# Reviewing a nanobody against a DUF4783 domain

Target, a DUF4783 domain-containing protein from Marinilabiliaceae: MIFLLTPWWLLSQGVRQAPLPPQVVEAVRKGDVTRLTPYLNDKIELVLPGESGIFSKEQAHFILKNFFADNKVSSFQVLHYGTRQSATFAIGEYKCINEHYRIYFLVKTGKENRPLIHQIRIEKQE

Starting nanobody: QVQLQESGGGLVQAGGSLRLSCAASGTTISKMYMGWYRQAPGKERELVAGISNKGNTVYADSVKSRFTISRDNAKNTVYLQMNSLKPEDTAVYYCAAFYARRYSTEYWGQGTQVTVSS

A model of the two together, with the target as the first chain:
Amino acid sequence: MIFLLTPWWLLSQGVRQAPLPPQVVEAVRKGDVTRLTPYLNDKIELVLPGESGIFSKEQAHFILKNFFADNKVSSFQVLHYGTRQSATFAIGEYKCINEHYRIYFLVKTGKENRPLIHQIRIEKQE
Amino acid sequence: QVQLQESGGGLVQAGGSLRLSCAASGTTISKMYMGWYRQAPGKERELVAGISNKGNTVYADSVKSRFTISRDNAKNTVYLQMNSLKPEDTAVYYCAAFYARRYSTEYWGQGTQVTVSS
Repeated sequence: MIFLLTPWWLLSQGVRQAPLPPQVVEAVRKGDVTRLTPYLNDKIELVLPGESGIFSKEQAHFILKNFFADNKVSSFQVLHYGTRQSATFAIGEYKCINEHYRIYFLVKTGKENRPLIHQIRIEKQE
Repeated sequence: QVQLQESGGGLVQAGGSLRLSCAASGTTISKMYMGWYRQAPGKERELVAGISNKGNTVYADSVKSRFTISRDNAKNTVYLQMNSLKPEDTAVYYCAAFYARRYSTEYWGQGTQVTVSS
């Protein structure tokens, strides 16, 4: 019958810039802070349950490693994203066995077109 | 003024053990994130082991099951027990501490050398 040559690239042309690097999404899905750390800005705002402030990348690595150890991920997916001016935010759903979290990311593109995370907010879901 | 003083480094043969100590003064460590970091020549500093303000511990994958971090609040001291040492563990080891809050100040020791010979 009729063979339709619909190029897959036509379906993807609506999104030139990914809101969250695939490597960040995969790092969170695995609870792997080492893979996440290269995407952290040198100073990053963290807002977690019970812990909030502006931290160095090294401090943020430690804090996030602790969070992932205490909250072993079962699934993570990006729910929404949007771009405002030169920044992109993303909202993901982070599920553990007995807890659900919503994680917000603020990403800005640096001088070398490298996306860097400037803020991570983690909120418990009811 | 907060001070962190490392001790316990030295030269040891592969397969051997060392115990590092980090004595703190000028603050109470029970409310801080305390960690051991290491830096080998030409490499970035990495978190080796950490203990949170709530007592939870984390480890780098390369040292898991061989290293144990612990805290003695009565002595205001954090320890790193290093077993089954490998040449790859050779580095300067630093103790670091901070509070996880709005204006977090990092405190670092001066470091202690650990050298593992084959």

The site combines a helical stretch of the target, from Glu58 to Asp70, with neighboring strands that carry Glu51 and Phe55. The nanobody meets it with all three CDR loops and part of its framework. Numbering is sequential along each chain, not by an antibody scheme.

All structures and effects here are computed predictions of the interface, not measurements. Each variant is built on, and compared with, the best design so far, called the reference.

## 1. Binder positions 33, 50, 52 and 98

Changing tyrosine 33 to lysine, glycine 50 to serine, serine 52 to aspartate and phenylalanine 98 to leucine sharply decreases predicted affinity. No reliable binding mode emerges. In the reference, binder Tyr33 hydrogen-bonds to target Glu51 and joins binder Phe98 against target Phe62 and Ile63. Losing both rings plausibly dismantles this hydrophobic cluster.

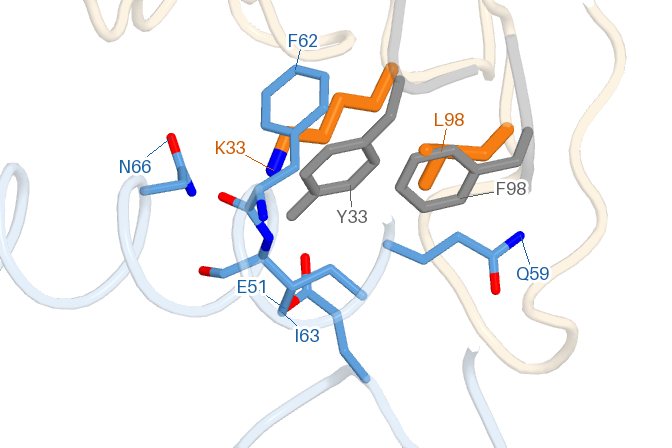
Tyrosine 33 to lysine and phenylalanine 98 to leucine, overlaid on the reference pose near target Glu51 and Phe62, with old side chains gray, new ones orange and target residues blue. These views use one predicted model apiece and draw its polar contacts as dashes; the text goes by what most predictions agree on, which may be fewer bonds.

## 2. Binder positions 33, 52, 104 and 106

With tyrosine 33 to methionine, serine 52 to tyrosine, serine 104 to histidine and glutamate 106 to lysine, the variant scores far below the reference. Its placement is uncertain. Methionine is hydrophobic but lacks the hydroxyl that suits target Glu51, though any of the changes could be responsible.

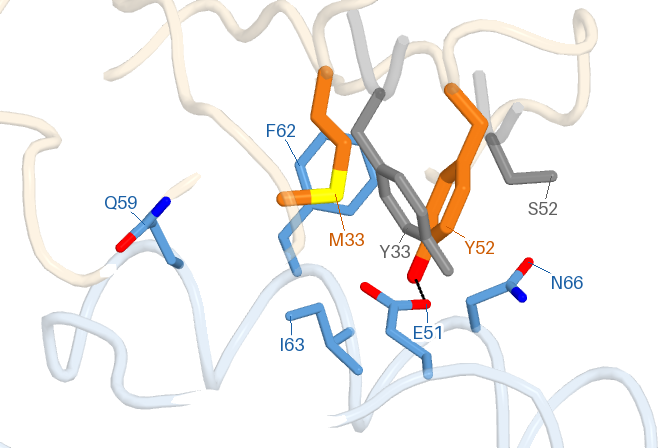
Tyrosine 33 to methionine and serine 52 to tyrosine, with target Glu51, Phe62 and Asn66.

## 3. Binder positions 33, 59, 98 and 102

Combining tyrosine 33 to valine, tyrosine 59 to glutamine, phenylalanine 98 to leucine and arginine 102 to isoleucine is computed to be strongly unfavorable. The model cannot settle on a pose. Binder residues 59 and 102 bonded through their backbones, which other side chains could preserve, so suspicion falls on the lost rings at 33 and 98.

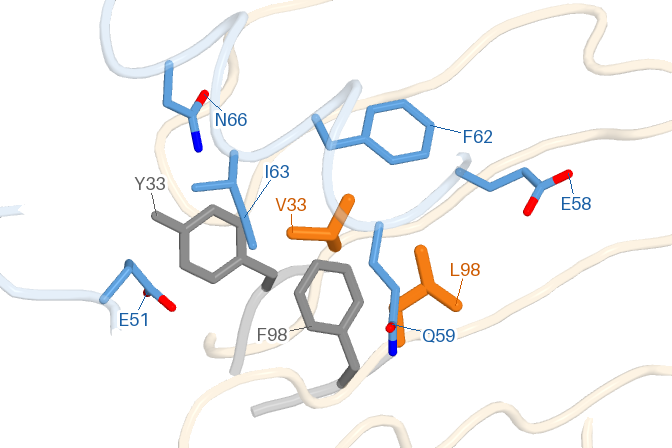
Tyrosine 33 to valine and phenylalanine 98 to leucine, beside target Glu51, Phe62 and Ile63.

## 4. Binder position 34

Changing methionine 34 to valine increases predicted affinity. Either side chain only grazes target Phe62, so direct contact does not explain the gain. Binder Phe98 now also reaches target Phe55, suggesting that the β-branched valine subtly adjusts how the loops sit. This variant becomes the reference.

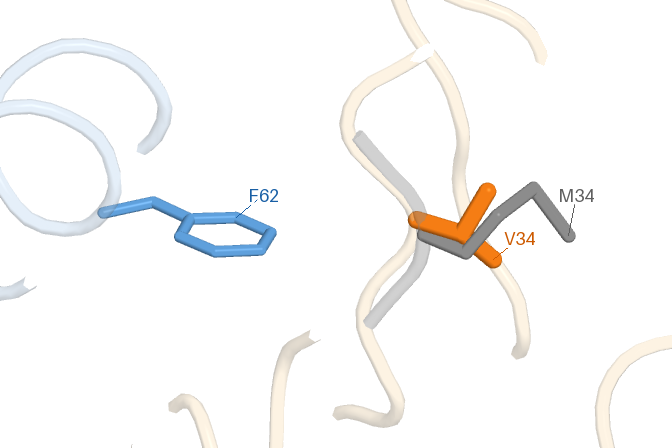
Methionine 34 to valine, with target Phe62.

## 5. Binder positions 56, 98, 101 and 102

Asparagine 56 to threonine, phenylalanine 98 to serine, arginine 101 to glutamine and arginine 102 to lysine together bring a large decrease in predicted affinity. Binder Ser98 hydrogen-bonds to target Gln59 but gives up the ring's packing on Phe55, Phe62 and Ile63. The pose shifts, and binder residue 102 loses its backbone bond to target Ser52. New polar contacts, including binder Thr56 to target Asp70, apparently cannot compensate.

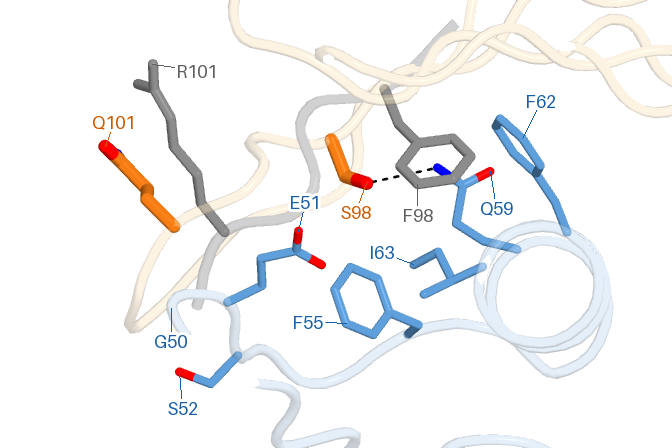
Phenylalanine 98 to serine and arginine 101 to glutamine, among target Ser52, Phe55, Gln59 and Phe62.

## 6. Binder positions 33, 34, 35 and 59

The variant with tyrosine 33 to arginine, valine 34 to aspartate, glycine 35 to serine and tyrosine 59 to aspartate scores far lower. Binder Arg33 forms a salt bridge with target Glu51 and still lies against Phe62 and Ile63, but the bridge from binder Arg45 to target Glu58 disappears. Position 34 usually points into a nanobody's core, so a buried charge may also be costly.

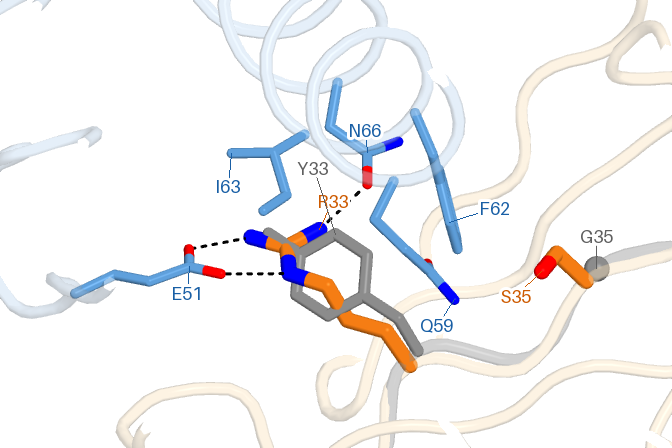
Tyrosine 33 to arginine and glycine 35 to serine, near target Glu51, Phe62 and Asn66.

## 7. Binder positions 33, 50, 101 and 106

Changing tyrosine 33 to valine, glycine 50 to asparagine, arginine 101 to glycine and glutamate 106 to aspartate is computed to be highly unfavorable. No dependable pose is found. Valine is probably too short to span target Glu51 and Phe62 as tyrosine does, while asparagine adds polar bulk near that phenylalanine.

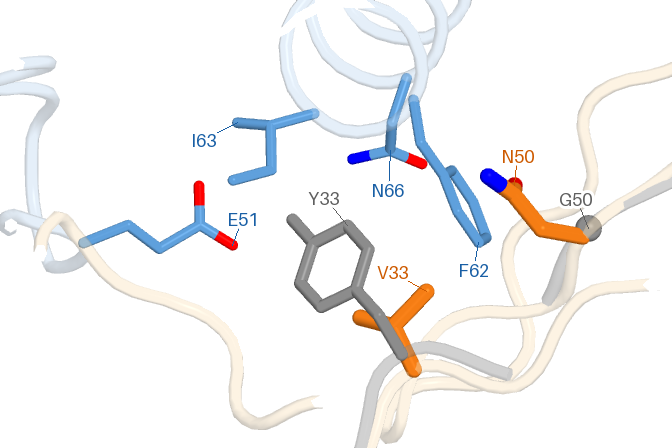
Tyrosine 33 to valine and glycine 50 to asparagine, superposed on the reference pose by target Glu51 and Phe62.

## 8. Binder positions 54, 56, 101 and 102

With lysine 54 to arginine, asparagine 56 to serine, arginine 101 to glycine and arginine 102 to tyrosine, predicted affinity increases. Where the arginine at 102 offered a backbone bond to target Ser52, the tyrosine rests on target Ser52, Gly53 and Ile54 and hydrogen-bonds to Glu45. A flat ring suits the exposed strand surface around a glycine.

In CDR2, binder Arg54 gains a salt bridge and Ser56 a hydrogen bond, both to target Asp70. Either loop could account for the gain, and all four changes carry forward.

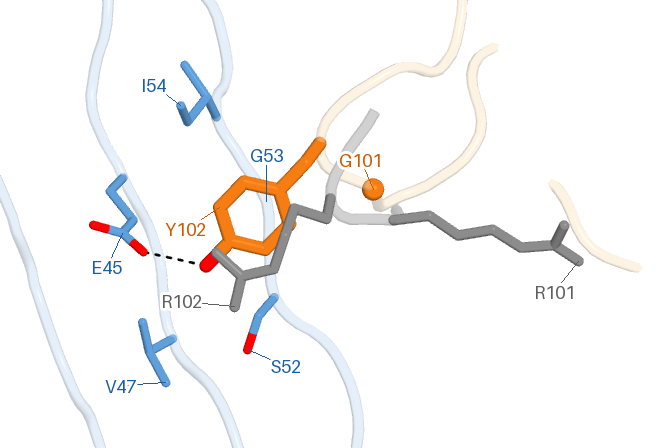
Arginine 102 to tyrosine and arginine 101 to glycine, beside target Glu45, Ser52, Gly53 and Ile54.

## 9. Binder position 98

On its own, phenylalanine 98 to aspartate scores far below the reference. The complex loses any well-defined pose. The ring sat among target Phe55, Gln59, Phe62 and Ile63, where a short carboxylate would likely leave a gap and shed water with little in return. Here the loss can be assigned to one position.

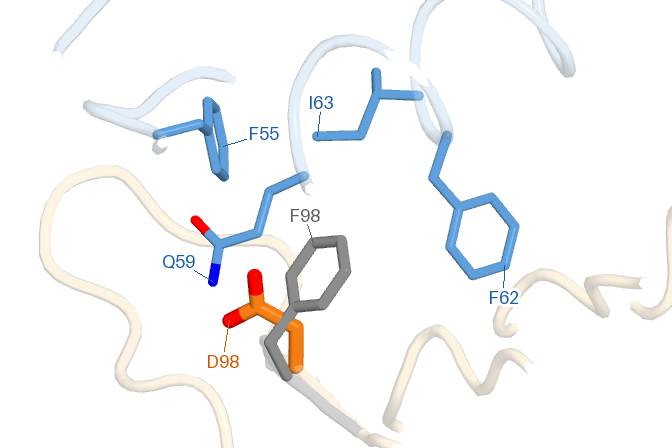
Phenylalanine 98 to aspartate, overlaid on the reference pose with target Phe55, Gln59, Phe62 and Ile63.

## 10. Binder positions 28, 29, 100 and 103

Threonine 28 to aspartate, isoleucine 29 to valine, alanine 100 to valine and tyrosine 103 to aspartate are together computed to be favorable. Only position 100 consistently touches the target, presenting a slightly larger hydrophobic group to Glu51 and Phe55. Binder Gly101 and Ser104 gain hydrogen bonds to the backbone of target Ile54, while binder Leu47 leaves target His61. CDR3 seems better seated along the strand, though no change is isolated. This is the new reference.

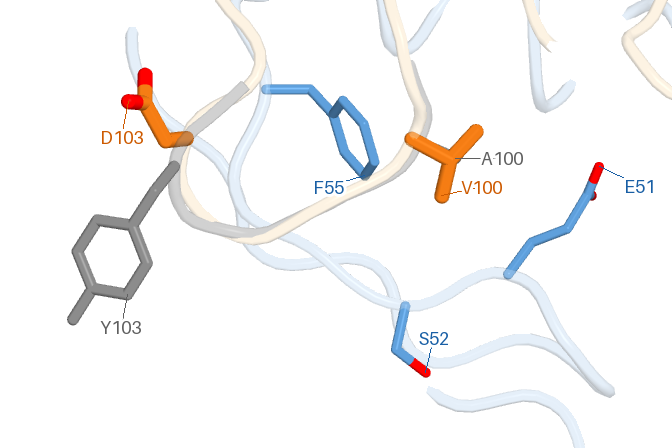
Alanine 100 to valine and tyrosine 103 to aspartate, near target Glu51, Ser52 and Phe55.

## 11. Binder positions 52, 100, 101 and 102

Changing serine 52 to threonine, valine 100 to tyrosine, glycine 101 to tyrosine and tyrosine 102 to leucine greatly decreases predicted affinity. Binder Tyr100 reaches target Ile63, but binder Tyr33 stops packing on target Glu51, perhaps crowded out. The backbone bond from binder residue 101 to target Ile54 is gone, and leucine at 102 merely brushes the strand, with no bond to target Glu45.

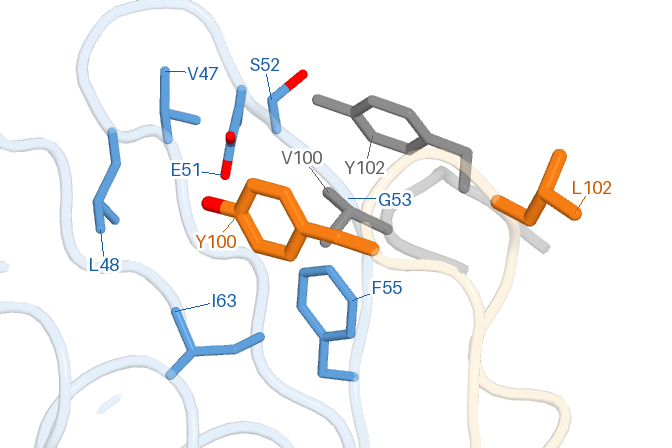
Valine 100 to tyrosine and tyrosine 102 to leucine, with target Glu51, Gly53, Phe55 and Ile63.

## 12. Binder positions 33, 51, 102 and 104

A variant carrying tyrosine 33 to valine, isoleucine 51 to valine, tyrosine 102 to arginine and serine 104 to glutamate scores far below the reference. It docks differently, with binder Val33 on target Ile54 and binder Arg102 making no stable contact. The hydrogen bonds from binder Ser104 to target Ile54 and Gln59 vanish too. Removing several anchors at once probably releases the original pose.

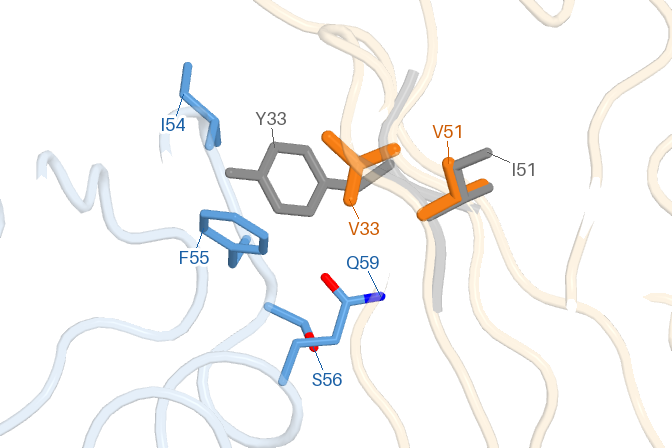
Tyrosine 33 to valine and isoleucine 51 to valine, with the old binder laid onto the new pose near target Ile54 and Gln59.

## 13. Binder positions 33, 35, 98 and 102

Predicted affinity decreases steeply with tyrosine 33 to valine, glycine 35 to alanine, phenylalanine 98 to aspartate and tyrosine 102 to leucine. No convincing complex is modelled. The rings covering the target's helix and strand are removed together, and aspartate at 98 was already enough for a large loss, so little can be learned about the other changes.

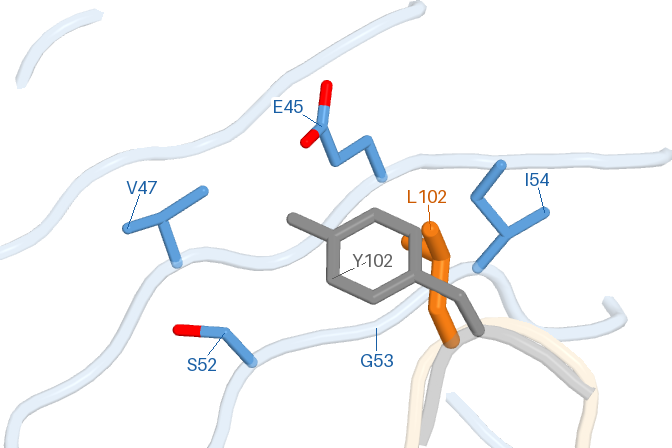
Tyrosine 102 to leucine, superposed on the reference pose beside target Glu45, Gly53 and Ile54.

## 14. Binder positions 56, 101, 102 and 106

The combination of serine 56 to histidine, glycine 101 to valine, tyrosine 102 to histidine and glutamate 106 to tyrosine is computed to be unfavorable. Binder His56 keeps a hydrogen bond to target Asp70, and binder Tyr106 replaces a like-charge pairing with packing on target Glu58. However, binder Val101 lacks the backbone bond to target Ile54, and binder His102 only skims target Ser52. The loosened hold on the strand appears to outweigh the helix contacts.

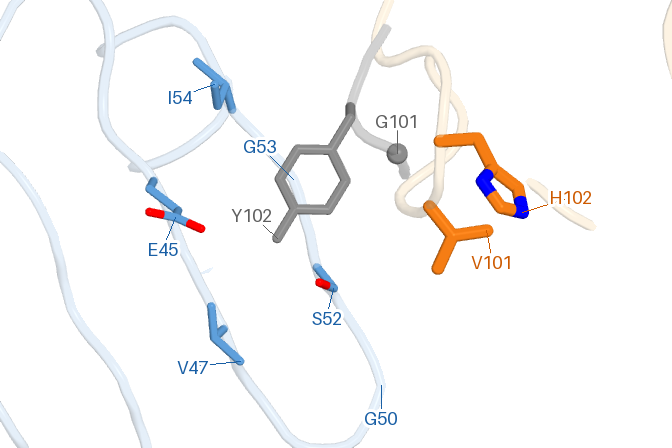
Tyrosine 102 to histidine and glycine 101 to valine, near target Glu45, Ser52 and Ile54.

## 15. Binder positions 33, 53, 54 and 104

Making tyrosine 33 to lysine, asparagine 53 to glycine, arginine 54 to alanine and serine 104 to lysine decreases predicted affinity by a wide margin. Binder Lys33 pairs with target Glu51 but loses Ile63, and binder Lys104 lacks serine's hydrogen bonds to target Ile54 and Gln59. Binder Arg54 had already drifted from target Asp70 in the reference, so its removal may matter less.

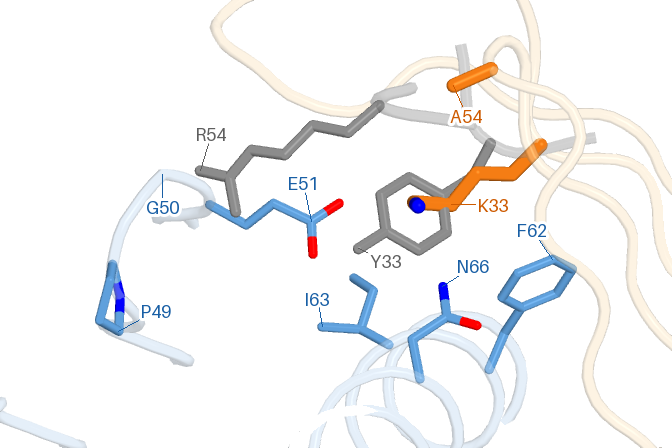
Tyrosine 33 to lysine and arginine 54 to alanine, with target Glu51, Phe62 and Ile63.

## 16. Binder positions 50, 52, 98 and 100

With glycine 50 to leucine, serine 52 to arginine, phenylalanine 98 to leucine and valine 100 to leucine, the design scores far lower. Its binding mode is unresolved. Leucine at 98 stays hydrophobic but offers no ring to target Phe55 and Phe62, and the added bulk elsewhere may obstruct the helix.

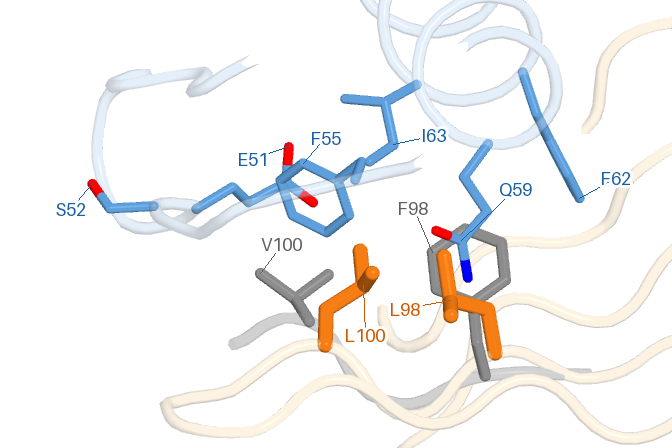
Phenylalanine 98 to leucine and valine 100 to leucine, overlaid on the reference pose by target Phe55 and Phe62.

## The resulting design

Variant 10, which inherits the changes of variants 4 and 8, is the best overall. It scores far above the start, with a confidently predicted interface.

Its sequence: QVQLQESGGGLVQAGGSLRLSCAASGTDVSKMYVGWYRQAPGKERELVAGISNRGSTVYADSVKSRFTISRDNAKNTVYLQMNSLKPEDTAVYYCAAFYVGYDSTEYWGQGTQVTVSS

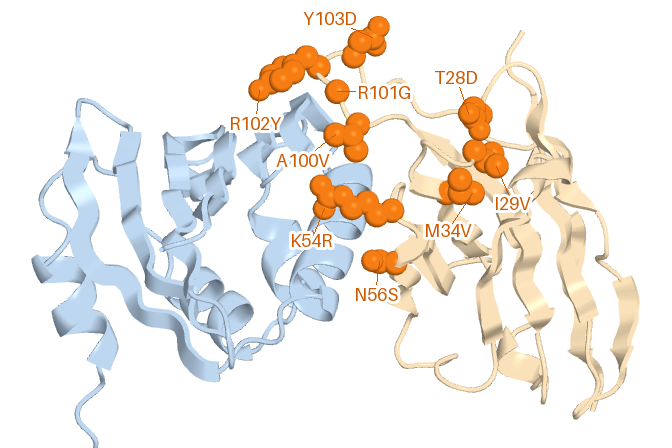
The whole final complex, with the target pale blue, the binder pale orange and side chains that differ from the start as orange spheres.

## What this target wants from a binder

The predictions favor an aromatic center: binder Phe98 against target Phe55, Phe62 and Ile63, and binder Tyr33 combining packing with a hydrogen bond to target Glu51. Position 98 has the most direct evidence. Tyr33 is never replaced alone, but every variant lacking it scores far lower, even those forming a salt bridge there.

Along the target's strands, they favor a compact hydrophobic residue at binder position 100, glycine at 101 for a close backbone approach, tyrosine at 102 to reach target Glu45, and serine at 104 to link target Ile54 and Gln59. These preferences are inferred from grouped changes.

Around the helix, binder Ser56 bonds to target Asp70, while framework Tyr37, Arg45 and Trp108 meet target Glu58, and binder Leu47 and Val58 flank target Phe62. Valine at binder position 34 is favored over methionine, probably indirectly.

The predictions argue against shrinking or charging the central rings, adding bulk at binder positions 100 and 101, and trading the hold on the strand for extra contacts on the helix.